Engineer: How does a nanobody grip a site where positive and negative charges sit among aromatic rings and a glycine-rich loop? The target is a lactococcin 972 family bacteriocin from Streptomycetaceae, possibly a single domain of it.

Target sequence: MTFTINPSSKTMSPQRATESVGGGTWEYGSGIDGGSKSCWSNYVHPSLRHSATATIANAVDKEYADAGSWADAYVTAGLSYTCKAYWATY

Starting nanobody: QVKLEESGGGLVQAGGSLRLSCAASGSTFSNLEMGWFRQAPGKEREFVADISSDGSYTYYADSVKGRFTIYRDNYKNTVYLQMNSLKPEDTAVYYCNAVGYYNYRQYWGQGTQVTVSS

The two are predicted to dock like this:
Amino acid sequence: MTFTINPSSKTMSPQRATESVGGGTWEYGSGIDGGSKSCWSNYVHPSLRHSATATIANAVDKEYADAGSWADAYVTAGLSYTCKAYWATY
Amino acid sequence: QVKLEESGGGLVQAGGSLRLSCAASGSTFSNLEMGWFRQAPGKEREFVADISSDGSYTYYADSVKGRFTIYRDNYKNTVYLQMNSLKPEDTAVYYCNAVGYYNYRQYWGQGTQVTVSS
């Protein structure tokens, strides 16, 4: 089993991007949700099981998906906190 | 399925003003958080301004605060960026961005060039 974790941290806020990484598509960013800072990480890989992780302050969401399905992670915290986004394949 | 079309870019002298528009189609506009980003040659894309889906919250980069205003017209499915007191350092391609309120899929326009001459 191949295990890949890319700890690439996109902490500069607000940032939004779509990237081709690890053989998949990674969408991540931050925004405004009801007066809070939102933070997301969405990843899809066409052939490997994978995950996406979003963190802000002490909040963490890590979501797994099978090949071809999006893993979508989402958290919120105060506006001054830094969003971090991650992806991985398995 | 959201399509974004920017307009309003152009050449302007320092101290001048421009208004950028971004028309959205293909989704319920009131469910979209809308924003503007820009990219100058040789630099990374940077945040400019953001507006919540109902228009109740706005956020600006420090470099544009007090000069730029983001607003939306949900009847026209359009977000605007009013840019005043323009400086040469505002020269960039400006990109419209939309984020789905429920699914956080994001969408980008093709960009519109703003050039501020000294």

Analyst: All structures and binding outcomes here are computed predictions, not measurements. Numbering is sequential along each chain, without an antibody scheme. Each variant is built on and compared with the best design so far, the reference.

Engineer: In CDR1, Glu33 forms a salt bridge with the target's Arg16 and contacts its Gly31 and Ile32. What does E33I do?

Analyst: It scores above the starting design and becomes the reference. Isoleucine has no consistent partner, while the binder's Tyr104 gains contact with target Ser38. These contacts do not readily explain the improvement.

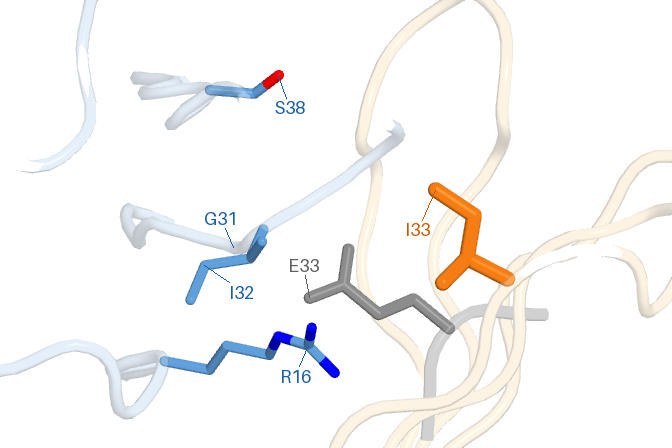
E33I, with the old side chain gray, the new one orange, and target Arg16, Gly31, Ile32 and Ser38 blue. Throughout, dashed lines are the polar contacts of just the one model drawn; the text follows the consensus of the predictions, so the two can differ.

Engineer: Tyr104 in CDR3 lies against target Ser38, Trp40 and Tyr74. How does Y104K fare?

Analyst: It is predicted to be harmless but no better, so tyrosine stays. Lysine keeps both aromatic contacts and the backbone hydrogen bond to target Asn42, perhaps because its long carbon chain can stand in for the ring.

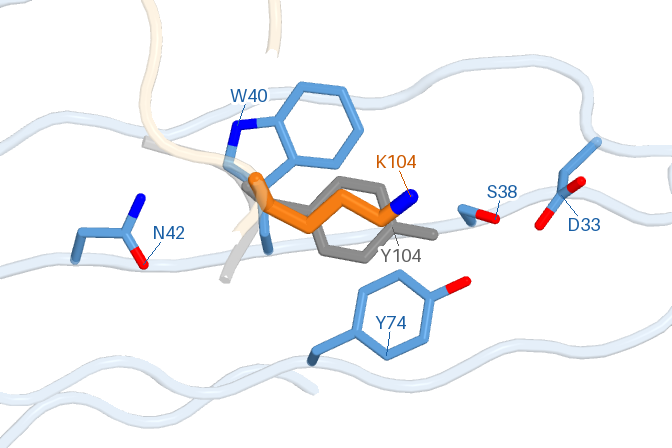
Y104K beside target Ser38, Trp40, Asn42 and Tyr74.

Engineer: And Q106E? This CDR3 glutamine contacts target Glu27 and hydrogen-bonds to the backbone of neighbouring Tyr28.

Analyst: That scores below the reference, and the binder cannot be placed reliably. A new negative charge beside Glu27 may be repelled.

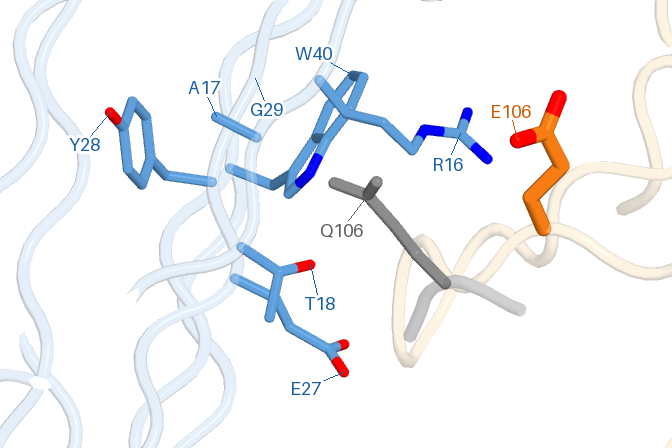
Q106E among target Arg16, Glu27, Tyr28 and Trp40.

Engineer: Asn97, also in CDR3, hydrogen-bonds to target Arg16. What about N97Y?

Analyst: The substitution is predicted to be very harmful. No dependable complex emerges, possibly because the ring is too bulky for the space beside the arginine.

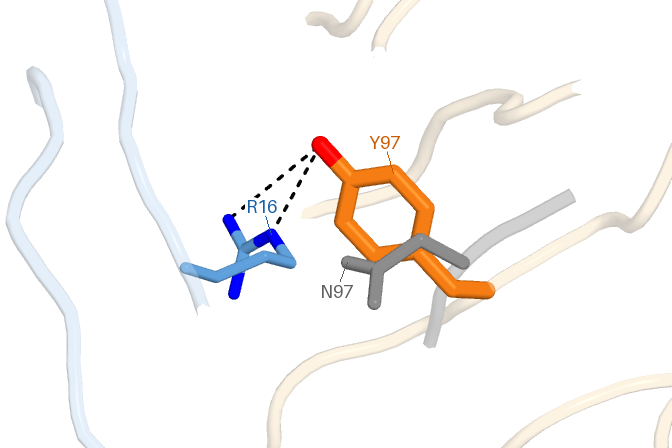
N97Y next to target Arg16.

Engineer: CDR3's Asn103 only grazes target Asn42 and Asp72. What happens with N103Y?

Analyst: It scores about level with the reference and is not kept. Tyrosine rests against Asp72, but that contact seems to add little.

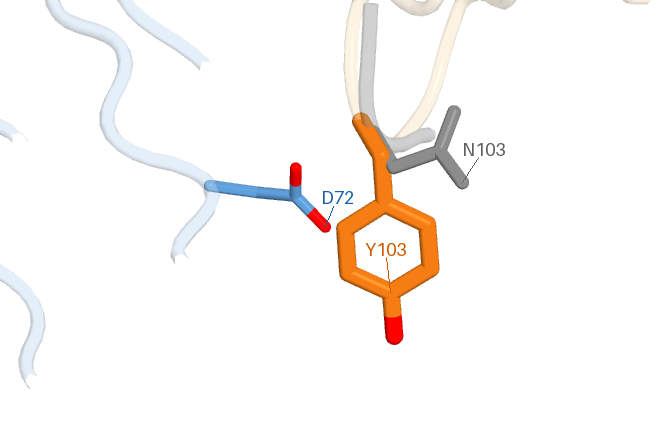
N103Y with target Asp72.

Engineer: Next along, Arg105 touches target Asn42, Trp70 and Asp72. How does R105A compare?

Analyst: It scores below the reference, leaving the binding arrangement uncertain. Alanine is probably too short to reach those partners.

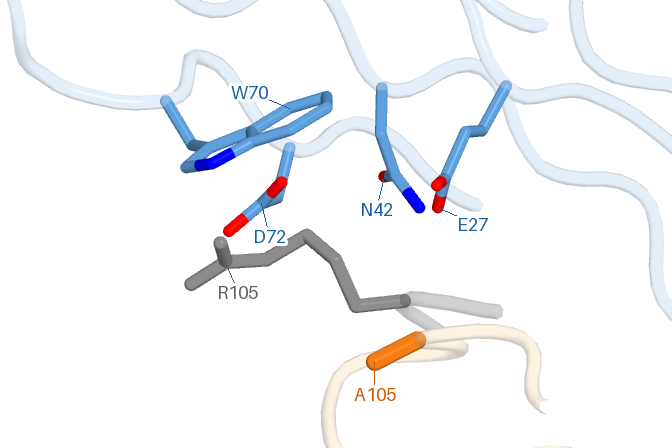
R105A near target Glu27, Asn42, Trp70 and Asp72.

Engineer: Asp50 in CDR2 makes a salt bridge with target Arg16. What does D50G do?

Analyst: This variant scores far below the reference. It has no trustworthy placement, plausibly because glycine offers nothing to balance the arginine's charge.

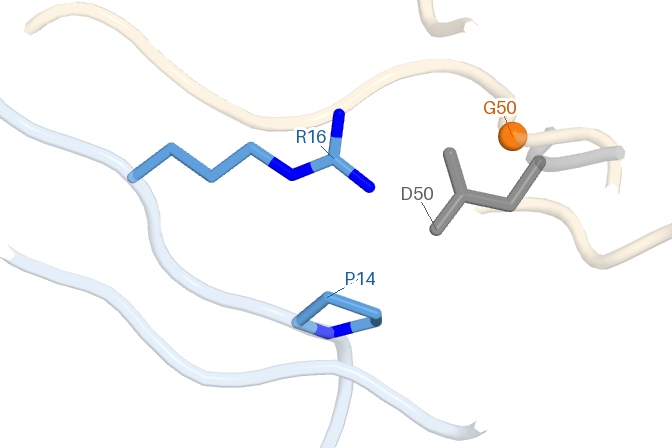
D50G beside target Pro14 and Arg16.

Engineer: Suppose Y59F and R105Y come together. Tyr59 in CDR2 touches target Ile32, while Arg105 meets target Asn42, Trp70 and Asp72.

Analyst: The pair is predicted to be harmful, with no reliable geometry to inspect. One substitution removes a hydroxyl and the other a positive charge, and either could be responsible.

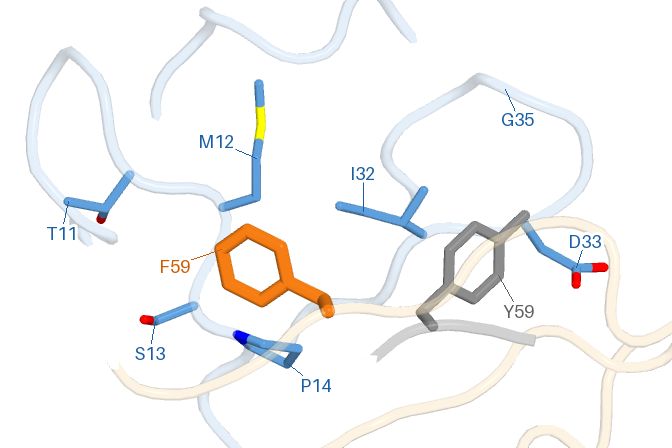
Y59F with target Met12, Pro14 and Ile32.

Engineer: Tyr101 in CDR3 makes only glancing contact with target Asp33. What about Y101N?

Analyst: It scores far above the reference and is carried forward with E33I. Asn101 hydrogen-bonds to Asp33, suggesting that a short amide meets this carboxylate more easily than a long phenol does. The binder's Tyr59 also trades contact with target Ile32 for Met12.

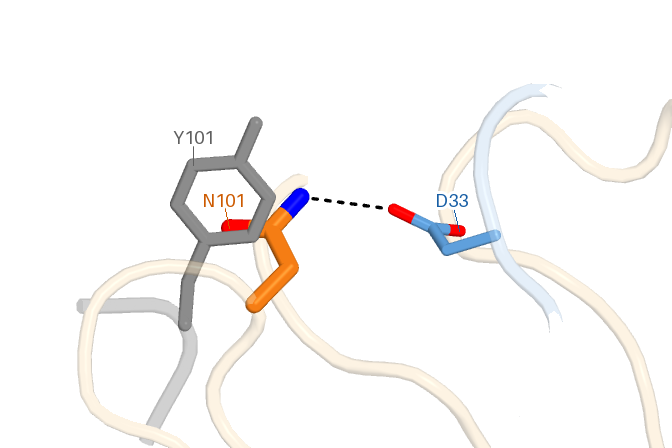
Y101N next to target Asp33.

Engineer: Asp50 still pairs with target Arg16, and Arg105 now pairs with target Glu27. How do D50R and R105K fare together?

Analyst: They are predicted to be very harmful, and the complex is poorly defined. Arginine facing arginine is a likely cause, although the lysine's share cannot be separated.

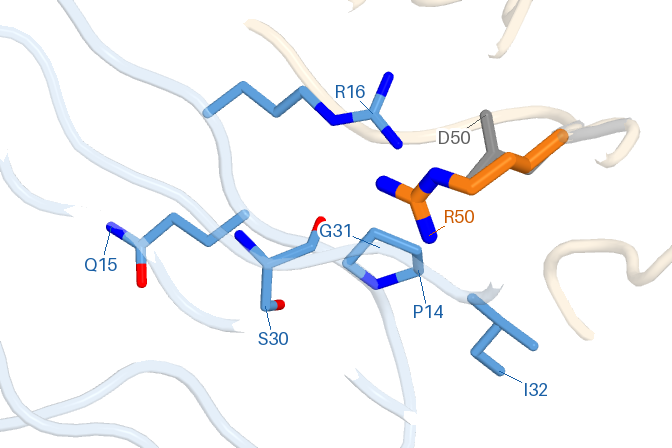
D50R, overlaid on the earlier design's pose, near target Pro14, Arg16 and Ile32.

Engineer: Asp54 in CDR2 has no lasting contact with the target. And D54S?

Analyst: That scores below the reference. Serine finds no steady partner either, so direct contacts leave the loss unexplained.

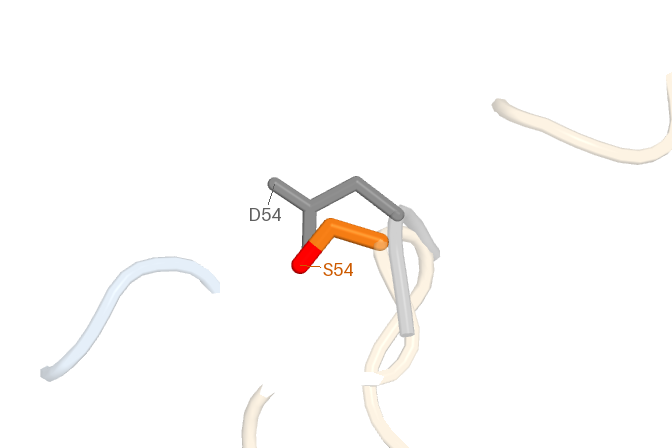
D54S, with no target residue close enough to draw.

Engineer: Its neighbour Ser53 hydrogen-bonds to target Asp33 through both backbone and side chain. What follows from S53D?

Analyst: The variant scores far below the reference. Both bonds vanish, as do the contacts that the binder's Ile33, Ser52 and Asn101 make with Asp33. Repulsion between carboxylates probably disrupts the whole cluster.

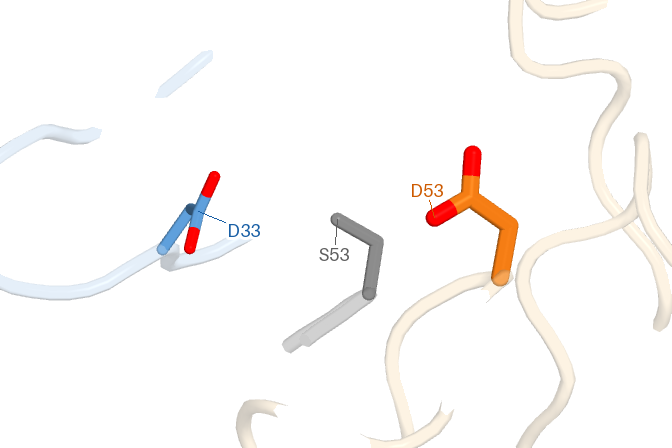
S53D beside target Asp33.

Engineer: Back at Asp50, which touches target Pro14 as well as pairing with Arg16, what does D50S do?

Analyst: It is predicted to be very harmful. Serine only brushes those residues, and the salt bridge is gone. Together with the glycine result, this suggests that the position needs aspartate's charge and reach.

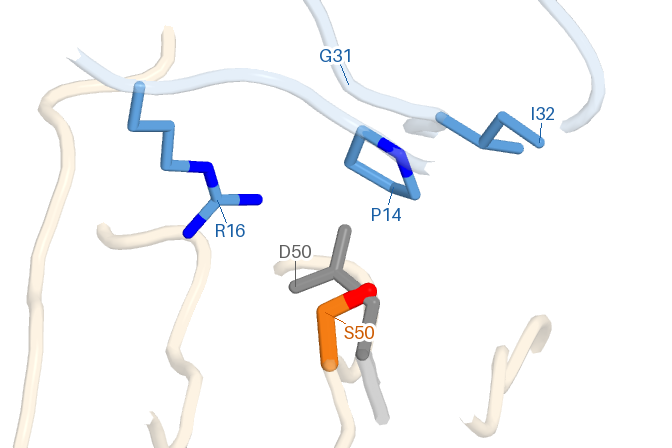
D50S with target Pro14, Arg16, Gly31 and Ile32.

Engineer: The binder's Ile33 now rests against the target's Asp33. What about I33R?

Analyst: It scores below the reference. Arginine gains a salt bridge to Asp33 but approaches the target's positive Arg16, and the binder's Ser52 and Ser53 lose their hold on Asp33. Those costs apparently outweigh the new pairing.

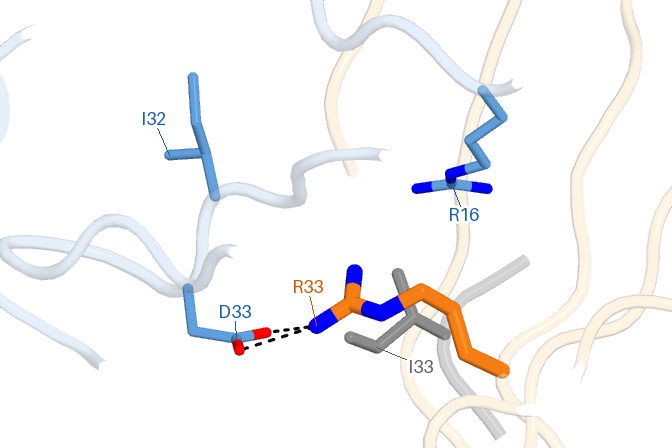
I33R among target Arg16, Ile32 and Asp33.

Engineer: Arg105 bridges to target Glu27 and touches its Asn42 and Trp70. How does R105M compare?

Analyst: Methionine is predicted to be harmful. It retains just a faint contact with Asn42, so length without the charged group seems insufficient.

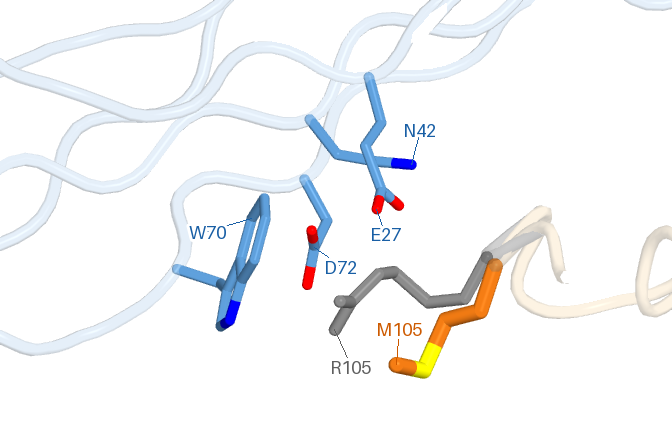
R105M near target Glu27, Asn42, Trp70 and Asp72.

Engineer: In CDR2, Tyr57 lies against target Ile32, and Tyr59 against target Met12 and Pro14. What happens with Y57E plus Y59P?

Analyst: The pair is predicted to be helpful, and both enter the reference. Glu57 keeps the Ile32 contact and hydrogen-bonds to the target backbone at Gly34 and Gly35, despite the negative Asp33 nearby. Pro59 touches Pro14, and the binder's Gln106 shifts a hydrogen bond from target Tyr28 to Trp40. Backbone amides can suit a carboxylate, but neither substitution can be credited alone.

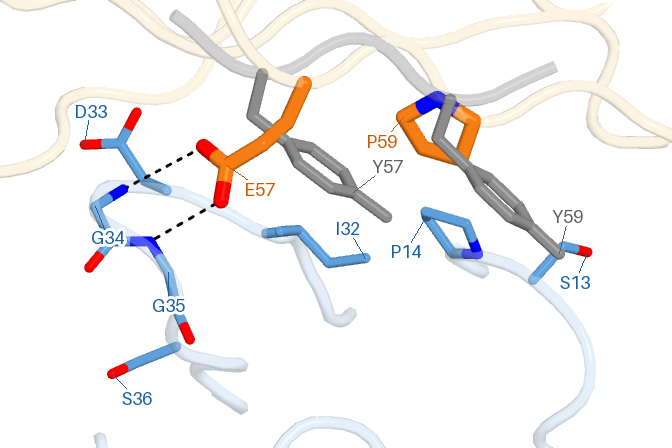
Y57E and Y59P with target Pro14, Ile32, Asp33, Gly34 and Gly35.

Engineer: Take E57Y with Q106M. Glu57 has those loop contacts, while Gln106 touches target Glu27 and hydrogen-bonds to its Trp40 and Ala17 backbone.

Analyst: The variant scores about even with the reference, which stands. Tyr57 keeps only Ile32, and Met106 lies against target Arg16, Glu27 and Trp40. The lost hydrogen bonds may be dispensable, or methionine's packing may compensate.

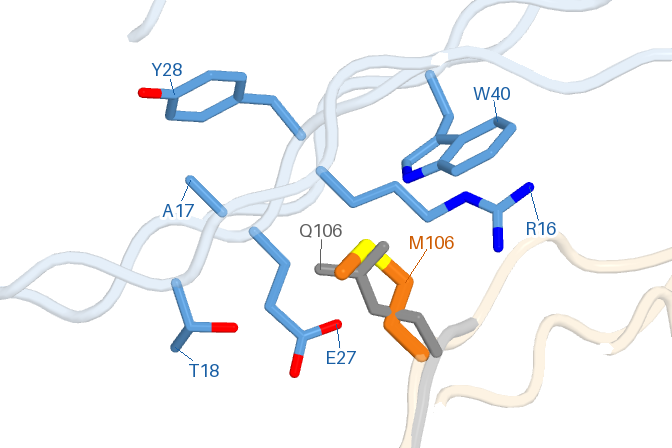
Q106M among target Arg16, Ala17, Glu27 and Trp40.

Engineer: And E57Q with N103F? Glu57 contacts target Ile32, Gly34 and Gly35, and Asn103 now just skims target Tyr74.

Analyst: Together they score below the reference. Gln57 preserves the loop bonds and Phe103 meets target Asp72, but Asn101 loses its bond to target Asp33 and Arg105 its bridge to target Glu27. Those losses may explain the drop, though either substitution could cause them.

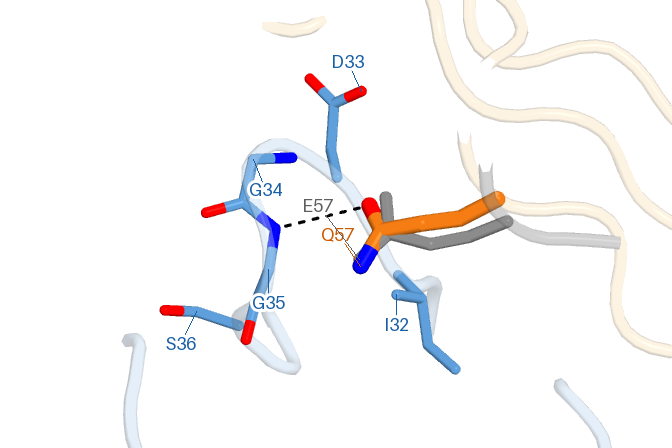
E57Q beside target Ile32, Asp33, Gly34 and Gly35.

Engineer: Which design comes out best overall?

Analyst: The one carrying E33I, Y57E, Y59P and Y101N. It scores far above the start, and its interface is predicted with confidence.

Final sequence: QVKLEESGGGLVQAGGSLRLSCAASGSTFSNLIMGWFRQAPGKEREFVADISSDGSETPYADSVKGRFTIYRDNYKNTVYLQMNSLKPEDTAVYYCNAVGNYNYRQYWGQGTQVTVSS

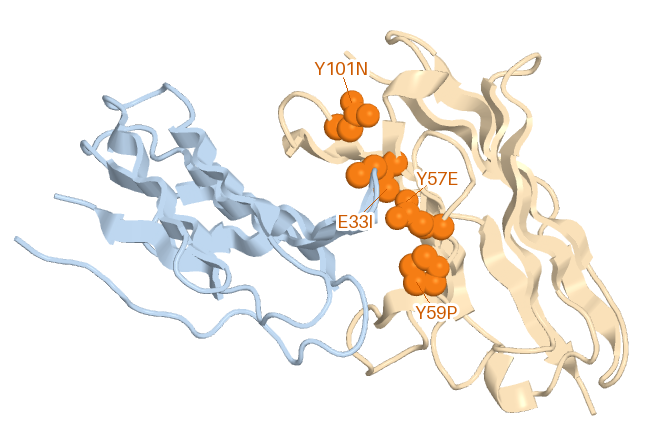
The final complex, with the target pale blue, the binder pale orange and side chains that differ from the start as orange spheres.

Engineer: So what does this target want from a binder?

Analyst: The predictions favor a suitable partner for each of its main charges. Target Arg16 takes the binder's acidic Asp50 and compact Asn97, surrounded by Phe37, Val99 and Trp108. Target Asp33 takes small, neutral hydrogen-bond donors, Ser53 and Asn101, with Ile33 alongside. Target Glu27 takes Arg105, which also reaches target Trp70.

There appears to be more freedom at binder position 104, where tyrosine or lysine covers target Trp40 and Tyr74, and the binder's Glu57 and Pro59 are favored as a pair. The predictions argue against losing the binder's acid at 50 or 54, adding a bulky ring at 97, placing an acid at 53 or 106, putting arginine at 33, or removing the positive charge at 105.